A tyrosine on one of the target's helices sat at the heart of this site, with the binder's side chains gathered around its ring. The target was the OTU domain of putative ubiquitin thioesterase 232R, from Invertebrate iridescent virus 3, and the binder was a nanobody of 117 residues.

Here is the target: YTVKQVSGDGNCLFRSVCKSIRALRGEKFTHRQLRQMVVDYLRENPEFLQVYLEYVARQRDNSLPSTEQYLSEMSKCGTWGDLICLKTLSEILKVQFNLLILNTKQFQMVSSQDDYPDVIPLGYIDNYHYTSLVPI

And here is the starting design: EVQLVESGGGLVQPGRSLTLSCAASGFISSNYIMGWYRQAPGKQRELVAAILDFEKFYADSVKGRFTISRDNAKNSIYLQMNSLRPEDTALYYCAANYLFKSDLRYWGQGTQVTVSS

The two are predicted to dock like this:
Amino acid sequence: YTVKQVSGDGNCLFRSVCKSIRALRGEKFTHRQLRQMVVDYLRENPEFLQVYLEYVARQRDNSLPSTEQYLSEMSKCGTWGDLICLKTLSEILKVQFNLLILNTKQFQMVSSQDDYPDVIPLGYIDNYHYTSLVPI
Amino acid sequence: EVQLVESGGGLVQPGRSLTLSCAASGFISSNYIMGWYRQAPGKQRELVAAILDFEKFYADSVKGRFTISRDNAKNSIYLQMNSLRPEDTALYYCAANYLFKSDLRYWGQGTQVTVSS
Repeated sequence: YTVKQVSGDGNCLFRSVCKSIRALRGEKFTHRQLRQMVVDYLRENPEFLQVYLEYVARQRDNSLPSTEQYLSEMSKCGTWGDLICLKTLSEILKVQFNLLILNTKQFQMVSSQDDYPDVIPLGYIDNYHYTSLVPI
Repeated sequence: EVQLVESGGGLVQPGRSLTLSCAASGFISSNYIMGWYRQAPGKQRELVAAILDFEKFYADSVKGRFTISRDNAKNSIYLQMNSLRPEDTALYYCAANYLFKSDLRYWGQGTQVTVSS
């Protein structure tokens, strides 16, 4: 595989998945489409988000964002995608993501279920920066 | 059923370090948030640190001093506690909480950490 660097704006998770799904399945999504699909799914399936938000809120001033506050912010172009976004894309697209953690060279599987047959490689750099891994 | 077993607690002097371990017996998928809570005498239980895949969460009182890590092959998490202070004295609990069902949570029995000169 080779690293295909995506822009370092807040859309890098969604752009990286776009590139990898196009390489795997020939499907063309925009990063805006993938973002909206995630937001729509989580709005219809809040159980995917409830526990995650409890841990995120515990890091801050005990201000628990509501599901709607999280979704309103995540729907904005440029908002950084997070791990729950990636797990939600796994559920929507029925794929597993095999993350290469670039600074440690270790792999980490990320998925909503571990029995999906399609596995998509992604690169991950610290500070939530995602990049695509494309076969040469 | 999942059982969580903590170890590594003890009595240490201020400024020293300890490593806590938590081993799970039973199935724990990568979709569990695992973490450490602590409870000092007369206080409420508080989250110390948690980990989900590569994402780590820390209480403000321990940031920069404590590090959580996870070894999926050993079905275990660890808490490296550096620069220990007397106020870190508490019973430390391991917990696992399934990401997609808020009522699927497991607790360990706890391991005592005492920081005293």

Nothing was measured in a lab: every structure and outcome was a computed prediction. I'll number each chain sequentially, without an antibody scheme.

That tyrosine was the target's Y55, and at the start it met the binder's I33, Y37, L47, A50 and F57. Elsewhere, the target's K87 formed a salt bridge with the binder's D53 and a hydrogen bond with its N31. Each trial was compared with the running best, initially this starting design.

## Trial 1: F54M

The F54M variant, altered in CDR2, was predicted to bind the target better. Phenylalanine had rested against the target's L83, L99 and Y124, and methionine kept those partners while adding Q108. Perhaps a flexible side chain fitted this largely hydrophobic patch more comfortably than a rigid ring. The variant became the running best.

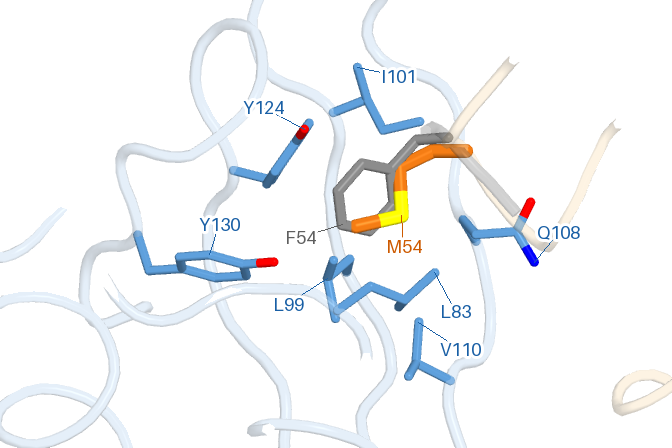
F54M, with the old side chain in gray, the new one in orange, and target residues including L83, L99, Q108 and Y124 in blue. These views use one predicted model apiece and draw its polar contacts as dashes; only those that persist from model to model count as bonds in the text.

## Trial 2: F57W+Y58Q

In the model, F57W+Y58Q in CDR2 appeared to leave binding no better or worse. Tryptophan kept phenylalanine's contacts with the target's Y55, V56 and Q59 and also reached Y52. Binder position 58, which had only grazed Q59, now hydrogen-bonded to it through the backbone, while the binder's L47 lost the target's R58. Neither substitution was kept.

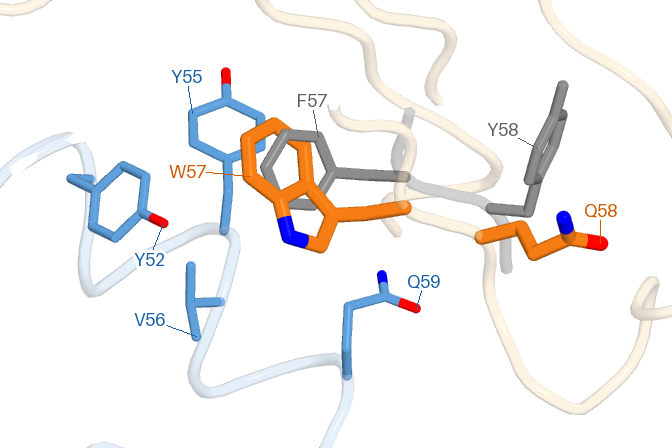
F57W+Y58Q beside the target's Y52, Y55, V56 and Q59.

## Trial 3: F100Q

With F100Q in CDR3, the complex was expected to form less readily. Phenylalanine had lain against the target's F48, K87 and S112. Glutamine held on to S112 and hydrogen-bonded to the target's E91, but gave up F48 and K87, and the binder's N31 lost its bonds to the target's backbone. The new polar contacts apparently could not replace the ring's packing, so F100 stayed.

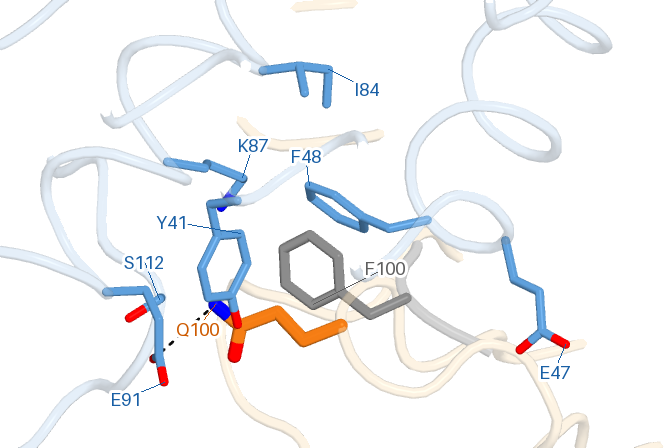
F100Q among target residues including F48, K87, E91 and S112.

## Trial 4: M54L+S102W

The M54L+S102W variant's affinity was estimated to be lower than that of the running best. Branched leucine picked up the target's I101 but lost its L83 and L99. In CDR3, serine had scarcely reached the target's V51, whereas tryptophan leaned on Q50. Leucine may have fitted the patch poorly, but we cannot separate the two substitutions, and both were dropped.

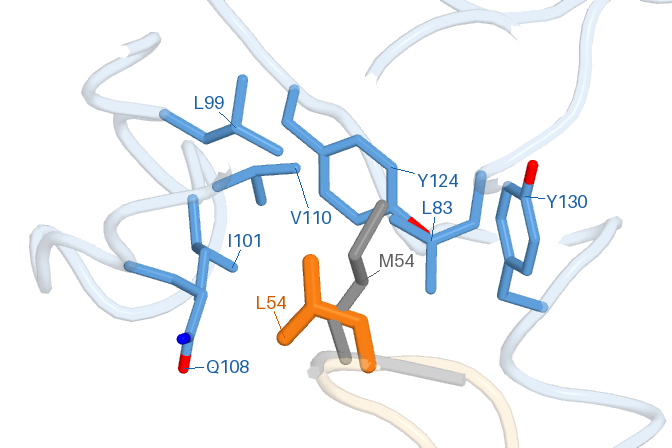
M54L with target residues including L83, L99, I101, Q108 and Y124.

## Trial 5: S102M

The S102M variant was predicted to bind about equally well. Where serine had hardly made contact, methionine settled against the target's Q50 and V51. Extra packing at this spot seemed to be worth little, and the running best stood.

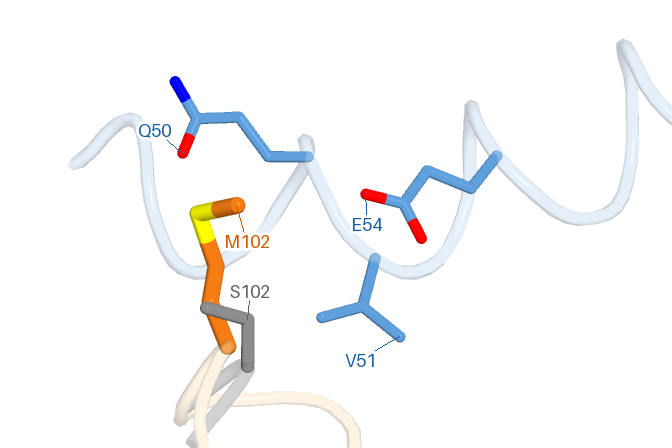
S102M near the target's Q50, V51 and E54.

## Trial 6: K56T+F57W

As modelled, the CDR2 pair K56T+F57W made no clear difference to binding. Lysine had only brushed the target's Q59, and threonine formed a backbone hydrogen bond to it. Tryptophan exchanged the target's V56 for Y52, and the binder's N97 gained a hydrogen bond to the target's Y55. The contacts don't explain why these gains counted for so little. Neither substitution went forward.

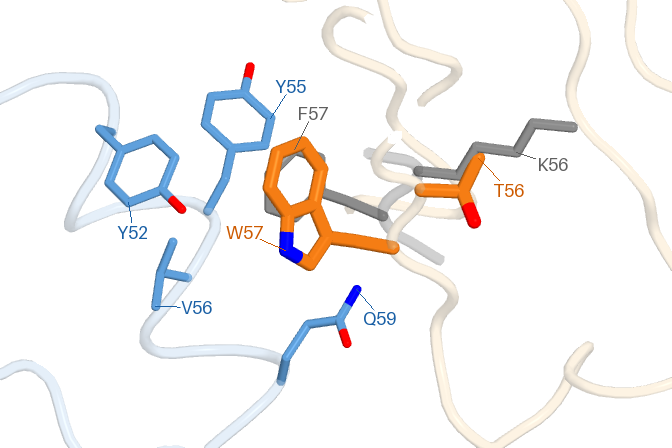
K56T+F57W alongside the target's Y52, Y55, V56 and Q59.

## Trial 7: M54F+F57Y

After M54F+F57Y, the complex was predicted to form less readily. Phenylalanine at 54 traded the target's Q108 for I101. Tyrosine at 57 kept the target's V56 and Q59 but lost Y55, which also lost its hydrogen bond with the binder's Y37. The first trial suggests that removing methionine cost something, and the looser hold on Y55 may have added to it. The pair was set aside.

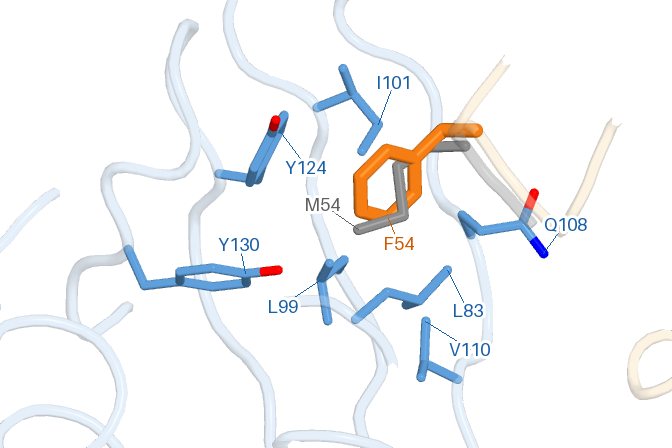
M54F amid target residues including L83, L99, I101, Q108 and Y124.

## Trial 8: S102R

The S102R variant's estimated affinity was close to that of the running best. Unlike the short serine, arginine lay along the target's V51 and formed a salt bridge with its E54. Charge pairs at a surface compete with water, which may be why this one brought no clear benefit. Serine remained.

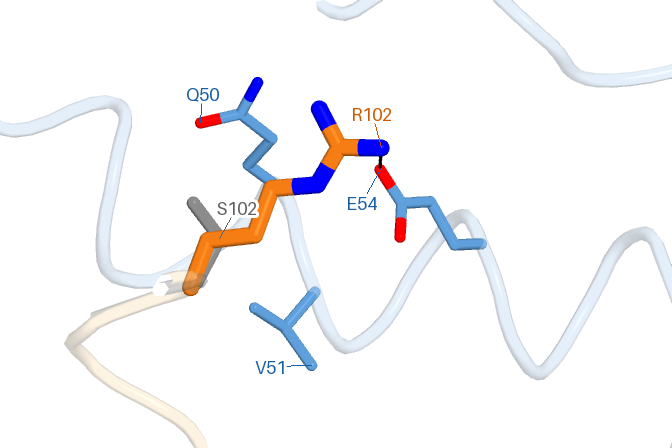
S102R next to the target's Q50, V51 and E54.

## Trial 9: N97H

The N97H variant, changed in CDR3, bound the target better in the prediction. Asparagine had only skimmed the target's V51 and Y55. Histidine pressed against both and hydrogen-bonded to Y55, while the binder's L99 also gained contact with V51. A polar side chain well placed to engage that central tyrosine plausibly helped. This became the running best, carrying F54M+N97H.

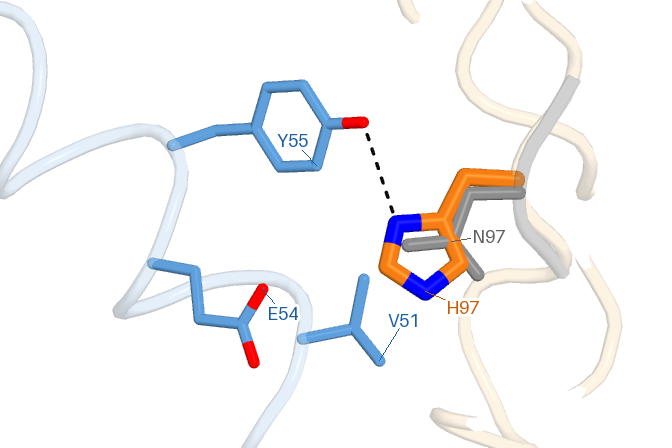
N97H with the target's V51, E54 and Y55.

## Trial 10: H97D

In the model, H97D appeared to leave the nanobody binding about as well. Aspartate preserved both the packing and the hydrogen bond with the target's Y55, but let go of V51. I'd infer that engaging Y55 mattered more here than having a ring or touching V51. Histidine was retained.

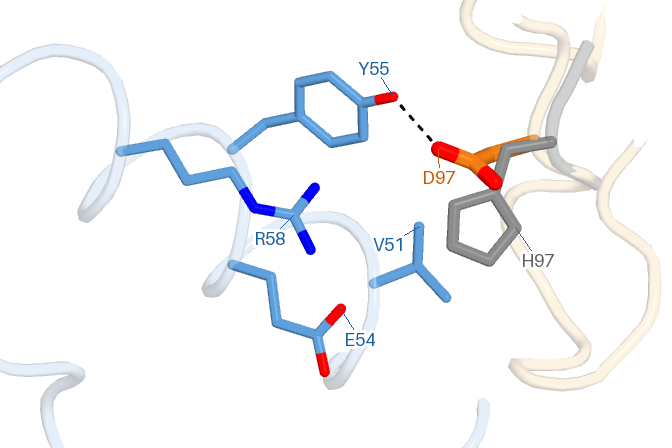
H97D beside the target's V51, E54, Y55 and R58.

## Trial 11: M54F+S102R

With M54F+S102R, the complex was expected to form about as readily as before. Phenylalanine lost the target's Q108 and touched Y128, while arginine again paired with the target's E54. Arginine might have offset the loss of methionine, but it had been neutral alone in an earlier background, so the contacts leave this result unexplained. The running best was unchanged.

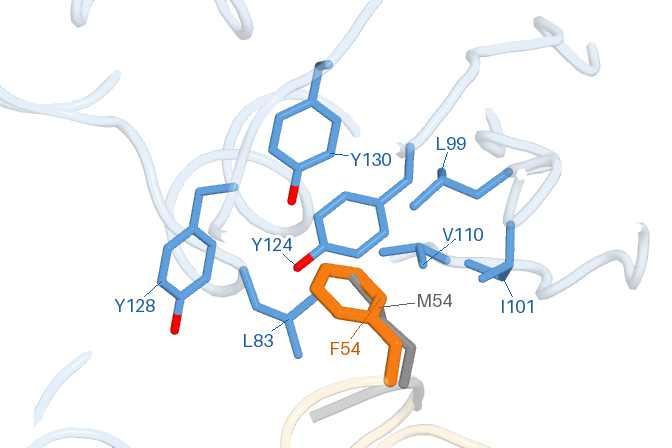
M54F among target residues including L83, L99, Y124 and Y128.

## Trial 12: F57W

For F57W alone, affinity was estimated to be near that of the running best. The larger ring gained the target's Y52 and a hydrogen bond to Q59, but lost V56. Meanwhile, the binder's F100 slipped off the target's K87 and S112. Gains and losses may have cancelled, and F57 stayed.

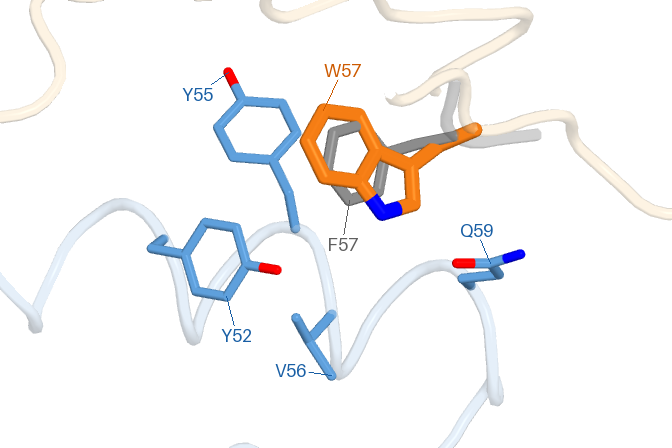
F57W with the target's Y52, Y55, V56 and Q59.

## Trial 13: L99V+S102R

The L99V+S102R variant was predicted to bind slightly better. In CDR3, the binder's L99 had touched the target's V51, Y52, I84 and K87, and the smaller valine kept only Y52. Arginine replaced serine's glancing contacts with the salt bridge to the target's E54. The reduced packing offers no obvious explanation, and valine was never tried alone, so the small gain belongs to the pair. Both entered the running best.

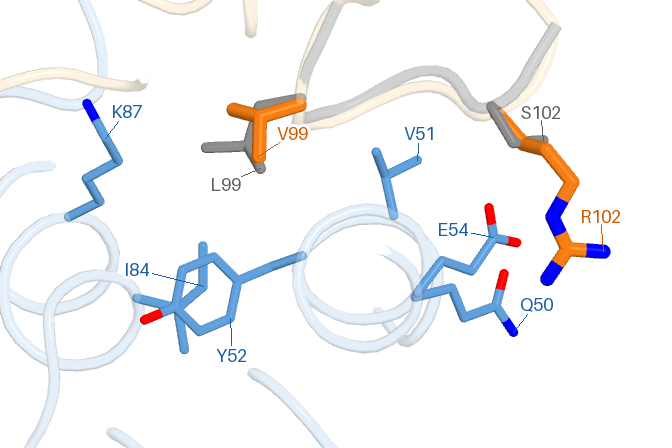
L99V+S102R near target residues including V51, Y52, E54, I84 and K87.

## Trial 14: M54F+F100K

As modelled, M54F+F100K left the nanobody worse at binding. Phenylalanine at 54 kept methionine's partners and added the target's I101 and V110. Lysine at 100 formed a salt bridge with the target's E91 and a hydrogen bond to the backbone of S112, but lost the old ring's contact with K87. Earlier single substitutions had favored M54 and F100, so either change could have contributed. Neither was kept.

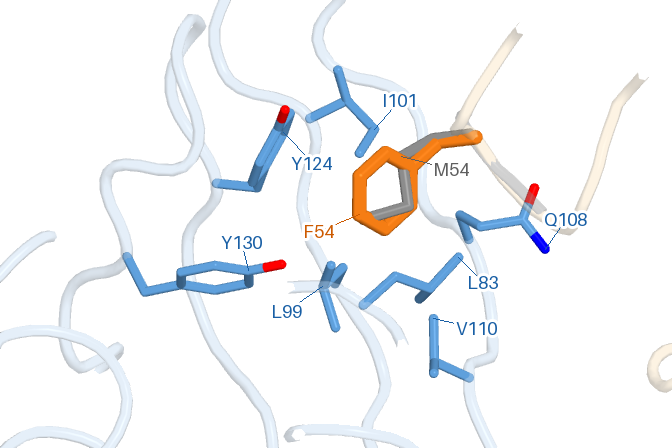
M54F surrounded by target residues including L83, L99, I101, Q108, V110 and Y124.

So the best design overall came from trial 13. It carried F54M+N97H+L99V+S102R and was predicted to bind far better than the start, with a confidently modelled interface.

Here is its sequence: EVQLVESGGGLVQPGRSLTLSCAASGFISSNYIMGWYRQAPGKQRELVAAILDMEKFYADSVKGRFTISRDNAKNSIYLQMNSLRPEDTALYYCAAHYVFKRDLRYWGQGTQVTVSS

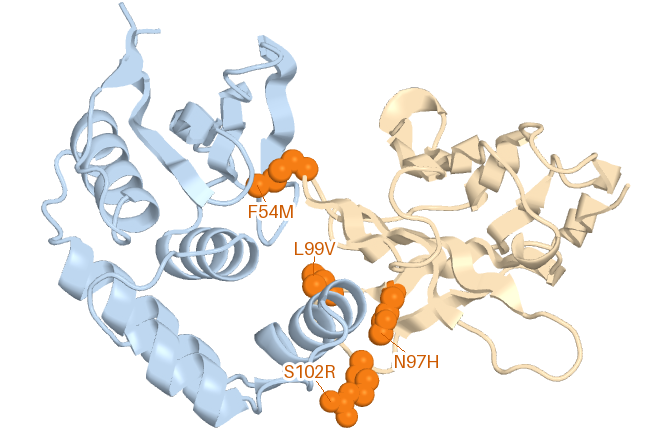
The whole final complex, with the target in pale blue, the binder in pale orange, and side chains that differ from the start as orange spheres.

What, then, did this target want? The predictions favored surrounding its Y55 with packing from the binder's I33, L47, A50 and F57, and with hydrogen bonds from Y37 and position 97, where histidine and aspartate did about equally well. They favored flexible, hydrophobic methionine at binder position 54, against the target's L83, L99, Q108 and Y124. They also favored phenylalanine at binder position 100, against the target's F48 and K87, with the binder's N31 and D53 supplying polar partners for that lysine.

Valine at binder position 99 together with arginine at 102 added a little, whereas tryptophan at 57 added nothing clear. The predictions argued against glutamine at 100 and, in most settings, phenylalanine at 54. Leucine at 54, tyrosine at 57, lysine at 100 and tryptophan at 102 each appeared only in a pair that fared worse, so treat them with caution, however attractive their new contacts look.